# A nanobody against a halobacterial TusA family sulfurtransferase

Target sequence: MTDVFNPDVTIDSRGATCPGPMMDLIGKVKTLDPGTVVELQTSERNSTTDVPEWLEKAGHDLLEIEERDGHWNIYLEVN

Starting nanobody: DVQLQASGGGSVQAGGSLRLSCVASQNILSFHSIGWYRQVPGSQRERVALIYGDRTRYAGSVEGRFTISRDNAKNSIYLQMNNLKPEDSAVYYCRAIRFSSYWGQGTQVTVSS

Modelled complex:
Amino acid sequence: MTDVFNPDVTIDSRGATCPGPMMDLIGKVKTLDPGTVVELQTSERNSTTDVPEWLEKAGHDLLEIEERDGHWNIYLEVN
Amino acid sequence: DVQLQASGGGSVQAGGSLRLSCVASQNILSFHSIGWYRQVPGSQRERVALIYGDRTRYAGSVEGRFTISRDNAKNSIYLQMNNLKPEDSAVYYCRAIRFSSYWGQGTQVTVSS
């Protein structure tokens, strides 16, 4: 049973400072097939605005931004 | 600012149907994603259904029973819930994402066995 946000790939960028989480995301997405659901874990608030902007420009879809205690999980689908 | 108003909750018997509505104060096409979440007291909010781009995704527990749709002219999304089960009882919230998350007020759904 497929759930909405069961990620296929998790990128743990917690603890990295800008531009670390974005560089990790961009680098990893290059290797992934369309339809892959990615979870990016980041402690950088700027990721919550920078990632959606990049996804739009790159043609990928934002699914969710989940705020956790001490970090954010950002879910996206590769196109 | 973004305002979301959820409605349509109520009490039904198991096997029944409900339709939830959520009206946005801004054009729903401007959001990266918009959808429905639910929460049982004492638990975290769980993801139910989402629209993003031209796609939809559903939680496995509701797939085949729930349908999310949108009416762009009314700035609204809907959740048609069929074959309801007691475990679907929760407060349902709509959520929209642009640069930040925007949550609506909850609407209670209660399914009795």

The target was a TusA family sulfurtransferase from Halobacteria. The site centered on its strand from Asp61 to Glu66, which mixes leucines with acidic residues. To one side lay a helix bearing Thr49, Pro52, Glu53 and Glu56, and to the other lay Glu77, Asn79 and the N-terminal segment, Met1 to Phe5.

All structures were modelled, and whether a mutation raised, lowered or preserved binding was likewise judged by computation, not measurement. Residues are numbered sequentially along each chain, without an antibody numbering scheme.

## The central strand and its flanks

Trial 1 introduced H32K/R55F/R95Y. In the nanobody, His32 lay against target Glu56 and Leu62, Arg55 bonded to target Glu77 and Asn79, and Arg95 paired with target Glu64 and hydrogen-bonded to the Ile65 backbone. Predicted binding was greatly reduced, and no reliable complex emerged. Losing two salt bridges to an acidic surface was a plausible cause.

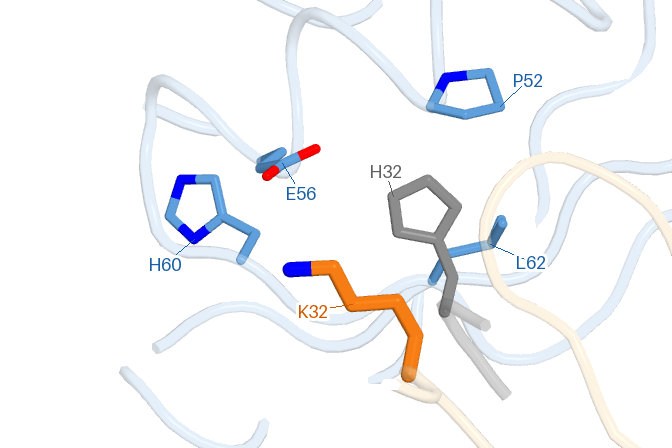
H32K near target Pro52, Glu56 and Leu62, with the old side chain gray, the new one orange and the target's residues blue. Here and below, any dashes link polar atoms that lie close in one sampled model; the text follows the consensus of the predictions, so the two can differ.

Trial 2 tested S33K alone. This CDR1 serine touched target Leu63 and hydrogen-bonded to its backbone. The mutation was computed to be highly unfavorable, leaving the binding mode undefined. Lysine might seem to suit an acidic target, but a position so close to the strand probably had no room for it.

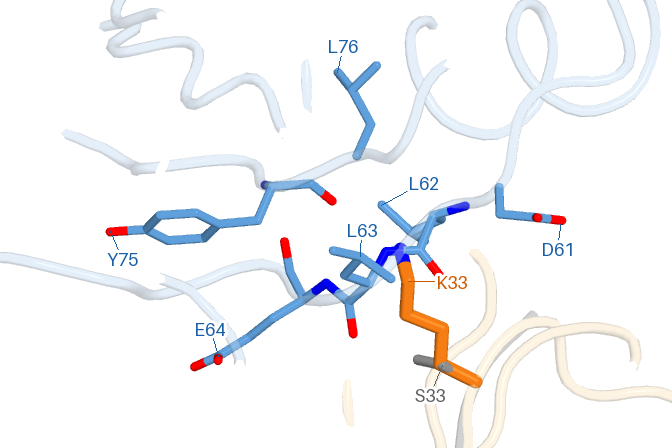
S33K overlaid on the earlier pose, near target Leu62, Leu63 and Glu64.

Trial 3 made Y52W in CDR2, where tyrosine rested on target Asp61, Leu63 and Glu77 and hydrogen-bonded to the last. Predicted binding was weaker, with no trustworthy pose. Tryptophan is bulkier and lacks the hydroxyl, so it may have spoiled both the fit and the bond.

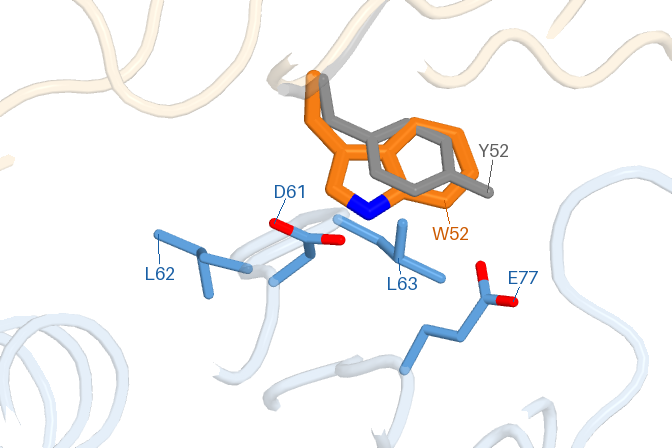
Y52W overlaid on the earlier pose, near target Asp61, Leu63 and Glu77.

Trial 4 combined H32F/R57F/A59W/R95Q. Besides His32 and Arg95, it altered nanobody Arg57, which touched target Val4 and paired with Glu77, and Ala59, which grazed the target's N-terminal segment. The set was predicted to be strongly deleterious and could not be placed with confidence. Again two salt-bridging arginines had gone, though no one mutation could be blamed.

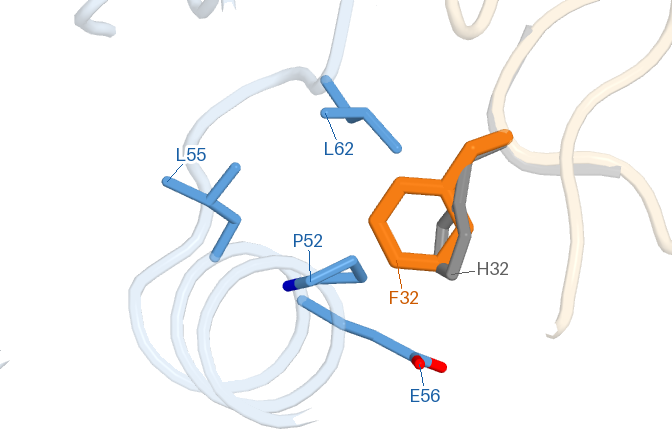
H32F overlaid on the earlier pose, near target Pro52, Glu56 and Leu62.

In trial 5, L50F/A59D/R98S changed nanobody Leu50, which sat against target Phe5 and Leu63, along with two peripheral residues: Ala59, and Arg98 near target Pro52 and Leu62. Predicted binding was reduced and the pose uncertain. Phenylalanine may have crowded the hydrophobic contact, while the other mutations made the nanobody more negative opposite an acidic partner.

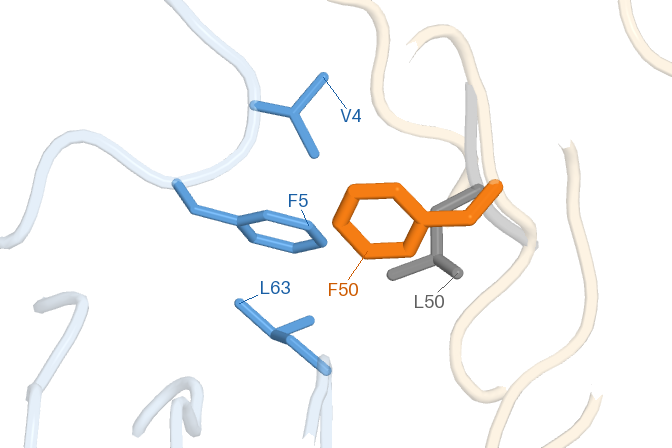
L50F overlaid on the earlier pose, near target Val4, Phe5 and Leu63.

## CDR3 and CDR2 along the strand

Trial 6 brought S33E/R55L/I97Y/S101R. Nanobody Ser33 and Arg55 held target Leu63 and Glu77 respectively, Ile97 leaned on target Glu64, and Ser101 had no lasting contact. Predicted binding was much weaker, without a dependable model of the complex. A glutamate beside the acidic strand and a lost salt bridge could each have contributed.

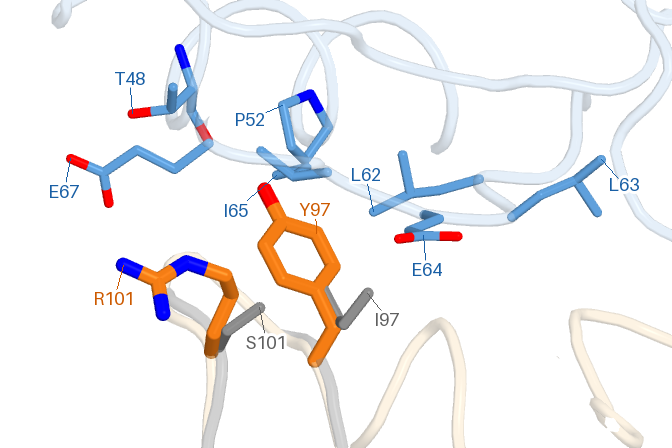
I97Y/S101R overlaid on the earlier pose, near target Leu62, Glu64, Ile65 and Glu67.

Trial 7, Y52H/I97R/R98Q, replaced the nanobody's tyrosine at target Glu77, its isoleucine at target Glu64 and the lightly engaged Arg98. This was computed to be very unfavorable, and the docking was unresolved. Histidine probably could not match the reach of tyrosine, and offering Glu64 another arginine did not rescue the set.

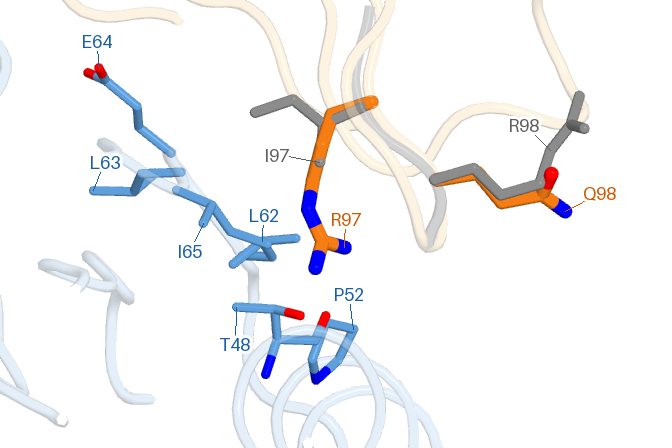
I97R/R98Q overlaid on the earlier pose, near target Pro52, Leu62, Glu64 and Ile65.

With R55N/A59D/I97L/R98I, trial 8 altered the nanobody's Arg55 link to target Glu77 and Asn79, its Ile97 contact with target Glu64, and the marginal Ala59 and Arg98. Predicted binding fell sharply, and no pose was convincing. Removing two positive charges and adding a negative one seemed a likelier cause than the conservative exchange at 97.

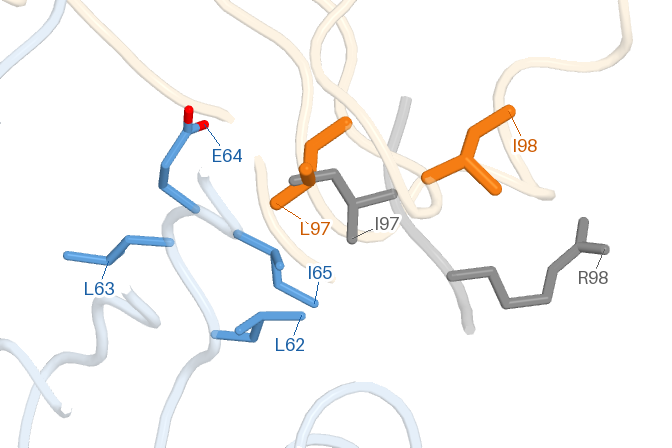
I97L/R98I beside target Leu62, Leu63, Glu64 and Ile65.

Trial 9 applied S33Y/Y52N/G53F/I97S. Nanobody Ser33 and Tyr52 both met target Leu63, Gly53 skimmed target Asp61, and Ile97 met target Glu64. The combination was predicted to be highly deleterious, with no settled orientation. It put rings where small residues had been and shrank two packing side chains, probably ruining the fit to the strand.

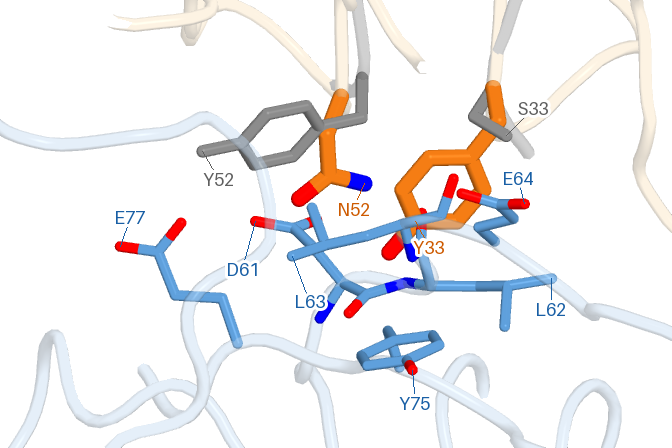
Y52N/S33Y overlaid on the earlier pose, near target Asp61, Leu63 and Glu77.

## The N-terminal edge and the helix

Trial 10 made the single mutation Y58S, at a CDR2 residue that only brushed target Asp3 and Val4. Predicted binding was improved, and this became the best design so far. Serine made the same faint contacts, but elsewhere nanobody His32 gained target Pro52, and Ile97 gained target Leu62 and Ile65. The nanobody may have settled differently, though the local contacts did not explain the gain.

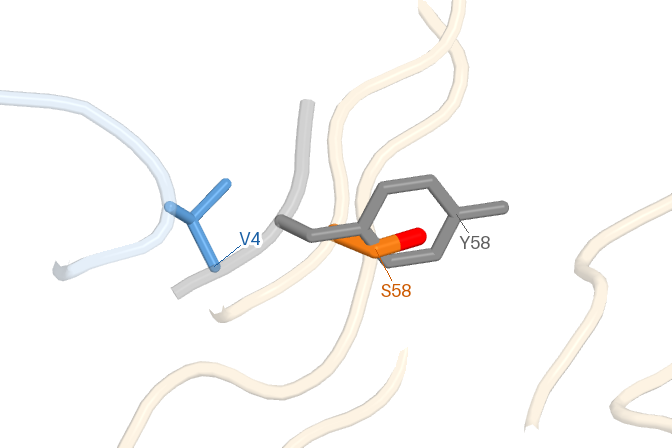
Y58S beside target Val4.

On that background, trial 11 tried H32F/S58Y/F99Y. Nanobody His32 now touched target Pro52, Glu56 and Leu62, Ser58 remained at the edge, and Phe99 met target Thr49. Predicted binding was far weaker, and the complex was poorly defined. The set undid the previous mutation and added a hydroxyl near the helix, but the effects could not be separated.

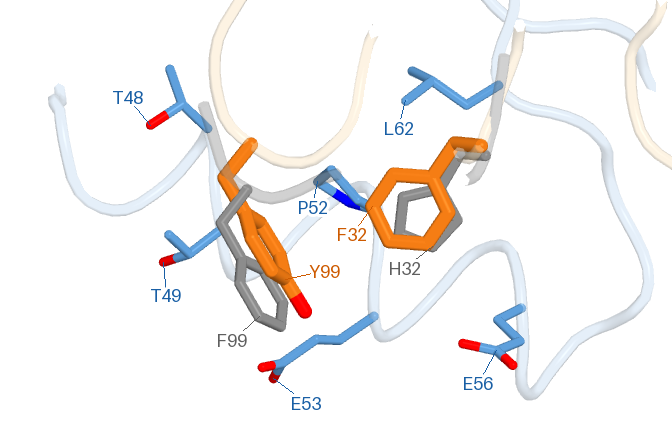
H32F/F99Y beside target Thr49, Pro52, Glu53, Glu56 and Leu62.

## Around Asp61, Leu62 and Glu77

Trial 12 introduced Y52W/R55Y/I97L. Nanobody Tyr52 and Arg55 both bonded to target Glu77, while Ile97 lay across target Leu62, Glu64 and Ile65. The result was computed to be strongly unfavorable, with no credible pose. Y52W had already been unfavorable alone, and replacing a second partner of Glu77 probably compounded it.

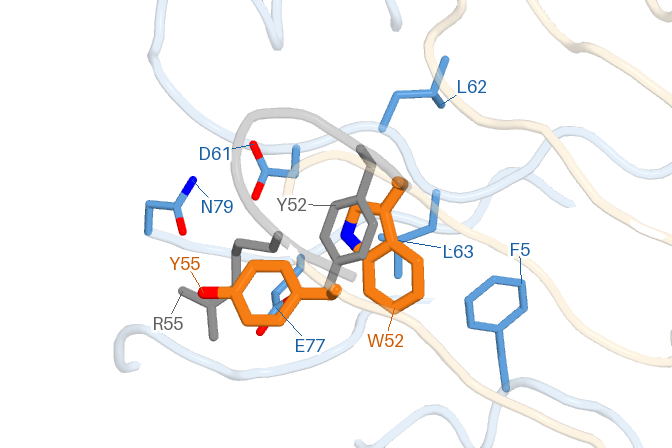
Y52W/R55Y beside target Asp61, Leu63, Glu77 and Asn79.

Trial 13 combined H32F/S33V/G53S. Nanobody His32 lay against target Pro52, Glu56 and Leu62, Ser33 bonded to the target's Leu63 backbone, and Gly53 hardly reached target Asp61. Predicted binding was much stronger, making this the best design so far.

Phe32 kept the histidine's partners, Val33 gave up the backbone bond and lay against target Leu62, and Ser53 hydrogen-bonded to target Asp61. Nanobody Tyr52 stopped packing against target Glu77 but kept its hydrogen bond, and Ile97 lost target Ile65. Better hydrophobic cover of Leu62 and the new polar bond could explain the gain. H32F had also appeared in two unfavorable sets, so the credit belonged to the combination.

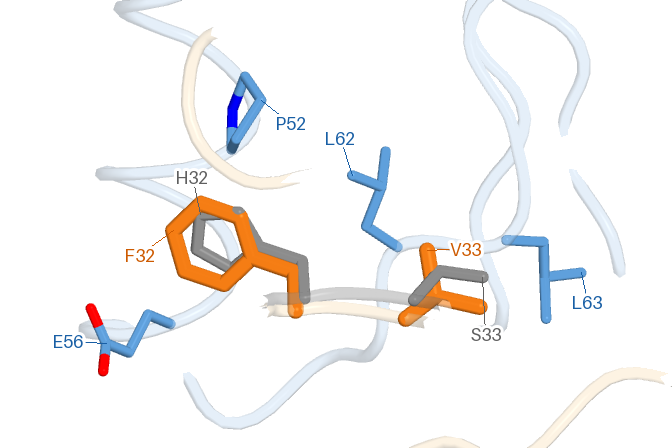
H32F/S33V beside target Pro52, Glu56, Leu62 and Leu63.

From this design, trial 14 made V33M/L50Y/S58R. Nanobody Val33 touched target Leu62, Leu50 touched target Val4 and Phe5, and Ser58 sat loosely near target Asp3 and Val4. Predicted binding was greatly reduced, and the placement became unreliable. All three side chains grew, and crowding at 33 or 50 would agree with the earlier trials there.

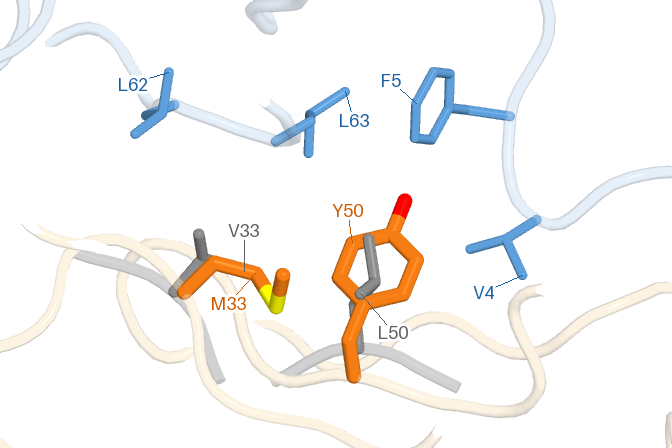
L50Y/V33M overlaid on the earlier pose, near target Val4, Phe5, Leu62 and Leu63.

Trial 15 recast CDR2 with Y52K/R55G/S58K/A59R. Nanobody Tyr52 lay on target Asp61 and Leu63 and bonded to Glu77, Arg55 bridged target Asp61 and Glu77 and bonded to Asn79, and Ser58 and Ala59 skirted the target's N-terminal segment. The mutations were predicted to be severely deleterious, yielding no firm pose. Extra positive charge apparently could not replace well-positioned side chains.

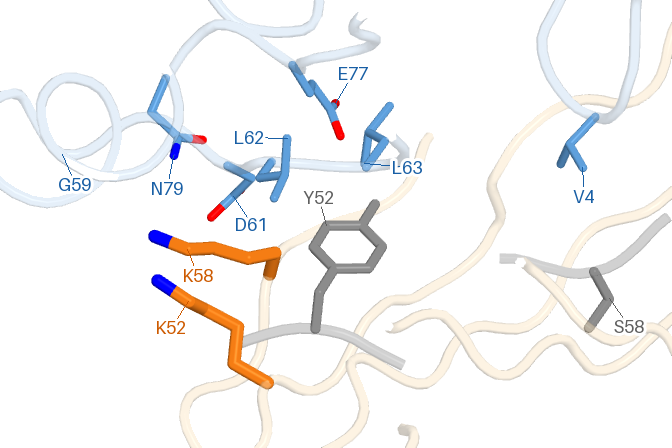
Y52K/S58K beside target Val4, Asp61, Leu63 and Glu77.

Trial 16 isolated R55Y, changing only the nanobody arginine that engaged target Asp61, Glu77 and Asn79. Predicted binding dropped steeply, and the model found no secure orientation. Tyrosine can donate a hydrogen bond but cannot offset neighboring carboxylates, which suggested that charge mattered here. Every earlier neutral replacement at 55 had also been part of an unfavorable set.

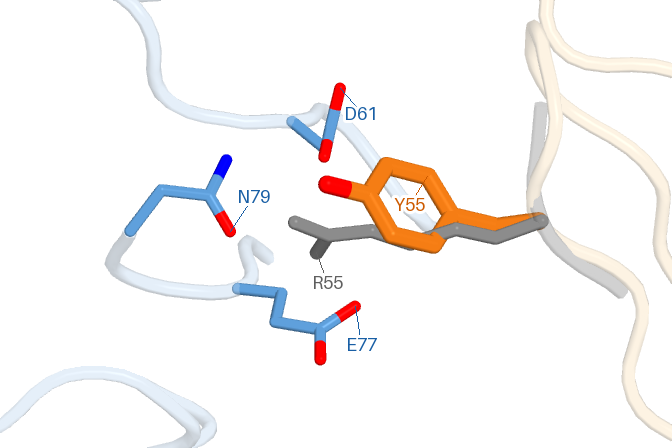
R55Y overlaid on the earlier pose, near target Asp61, Glu77 and Asn79.

## The loops from helix to strand

Trial 17 tested F32Y/V33N/I34V/F99Y. Nanobody Phe32 touched target Pro52, Glu56 and Leu62, Val33 shared Leu62, Ile34 had no persistent contact, and Phe99 grazed target Thr49 and Glu53. This was computed to be very unfavorable, and the interface could not be modelled reliably. Added polar groups may have been costly to bury against the proline and leucine.

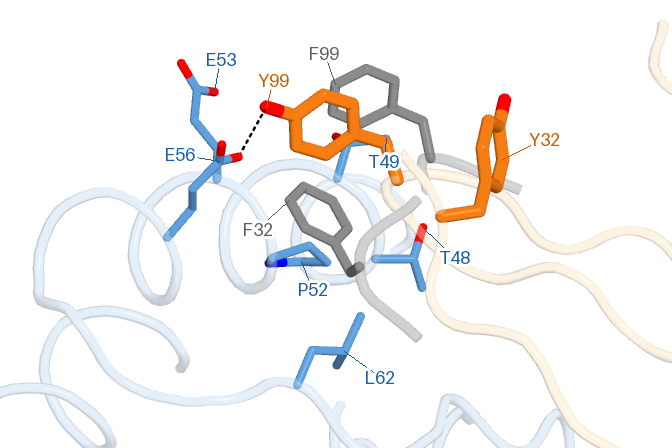
F99Y/F32Y beside target Thr49, Pro52, Glu53, Glu56 and Leu62.

Trial 18 introduced I34L/R55K/S58Y/I97L. Nanobody Ile34 made no regular contact, Arg55 held target Asp61, Glu77 and Asn79, Ser58 brushed target Asp3 and Val4, and Ile97 met target Leu62 and Glu64. Predicted binding was stronger, and the variant became the best design so far.

Lys55 preserved the arginine's salt bridges and hydrogen bond, consistent with a need for positive charge. Leu97 additionally reached target Ile65, Leu34 stayed out of contact, and Tyr58 remained peripheral. Nanobody Val33 gained target Leu63 and Phe99 gained target Pro52, while Arg95 lost its bond to the target's Ile65 backbone. Broader hydrophobic contact may have been responsible, but no mutation was isolated. Both I97L and S58Y had appeared in unfavorable sets, so their effects could depend on context.

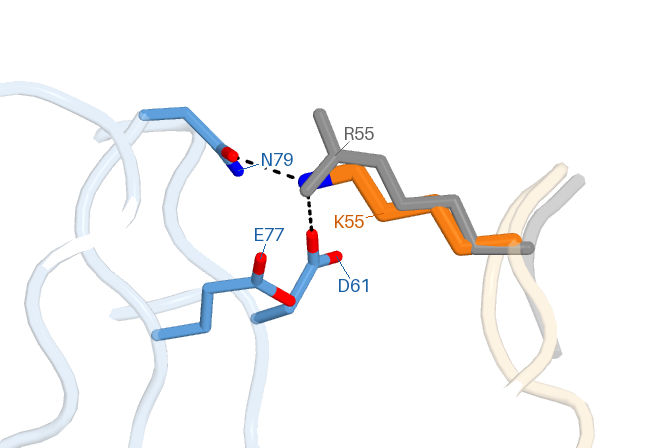
R55K beside target Asp61, Glu77 and Asn79.

## What the target wants from a binder

The best design overall came from trial 18. It carried H32F/S33V/I34L/G53S/R55K/I97L, with position 58 back to tyrosine. Its modelled interface was confident, and its predicted binding was far stronger than that of the starting nanobody.

Final sequence: DVQLQASGGGSVQAGGSLRLSCVASQNILSFFVLGWYRQVPGSQRERVALIYSDKTRYAGSVEGRFTISRDNAKNSIYLQMNNLKPEDSAVYYCRALRFSSYWGQGTQVTVSS

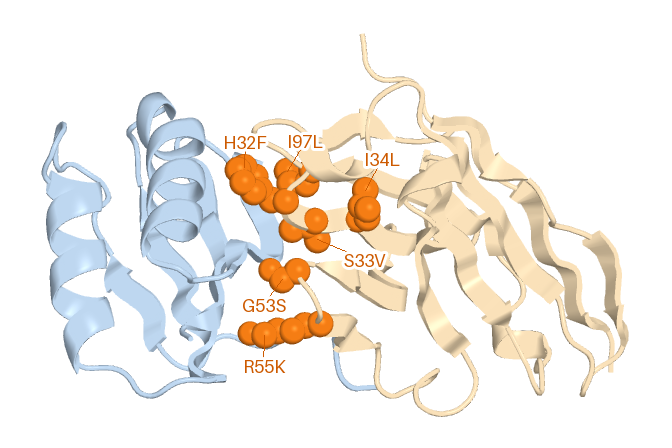
The final complex, with the target pale blue, the nanobody pale orange and side chains that differ from the start as orange spheres.

The predictions favored a closely fitted hydrophobic center. Nanobody Phe32, Val33 and Leu97 covered target Leu62, Phe32 and Phe99 met the target helix around Pro52, and Leu50 rested on target Val4 and Phe5. Position 33 appeared to need a compact side chain, and 50 and 97 fared best with branched aliphatic ones.

Around that center, they favored specific partners for the target's acids: lysine or arginine at nanobody position 55 for Asp61 and Glu77, Tyr52 and Arg57 for Glu77, Ser53 for Asp61, and Arg95 for Glu64. Framework Arg47, which paired with target Asp3, Glu64 and Glu66, and Gly60, whose backbone bonded to that of target Thr2, were never varied.

The clearest things to avoid, each predicted to weaken binding on its own, were lysine at nanobody position 33, tryptophan at 52 and tyrosine at 55. Combined mutations argued more tentatively against removing the arginines at 57 and 95, adding acidic residues, placing rings at 50, or adding hydroxyls to the phenylalanines facing the helix.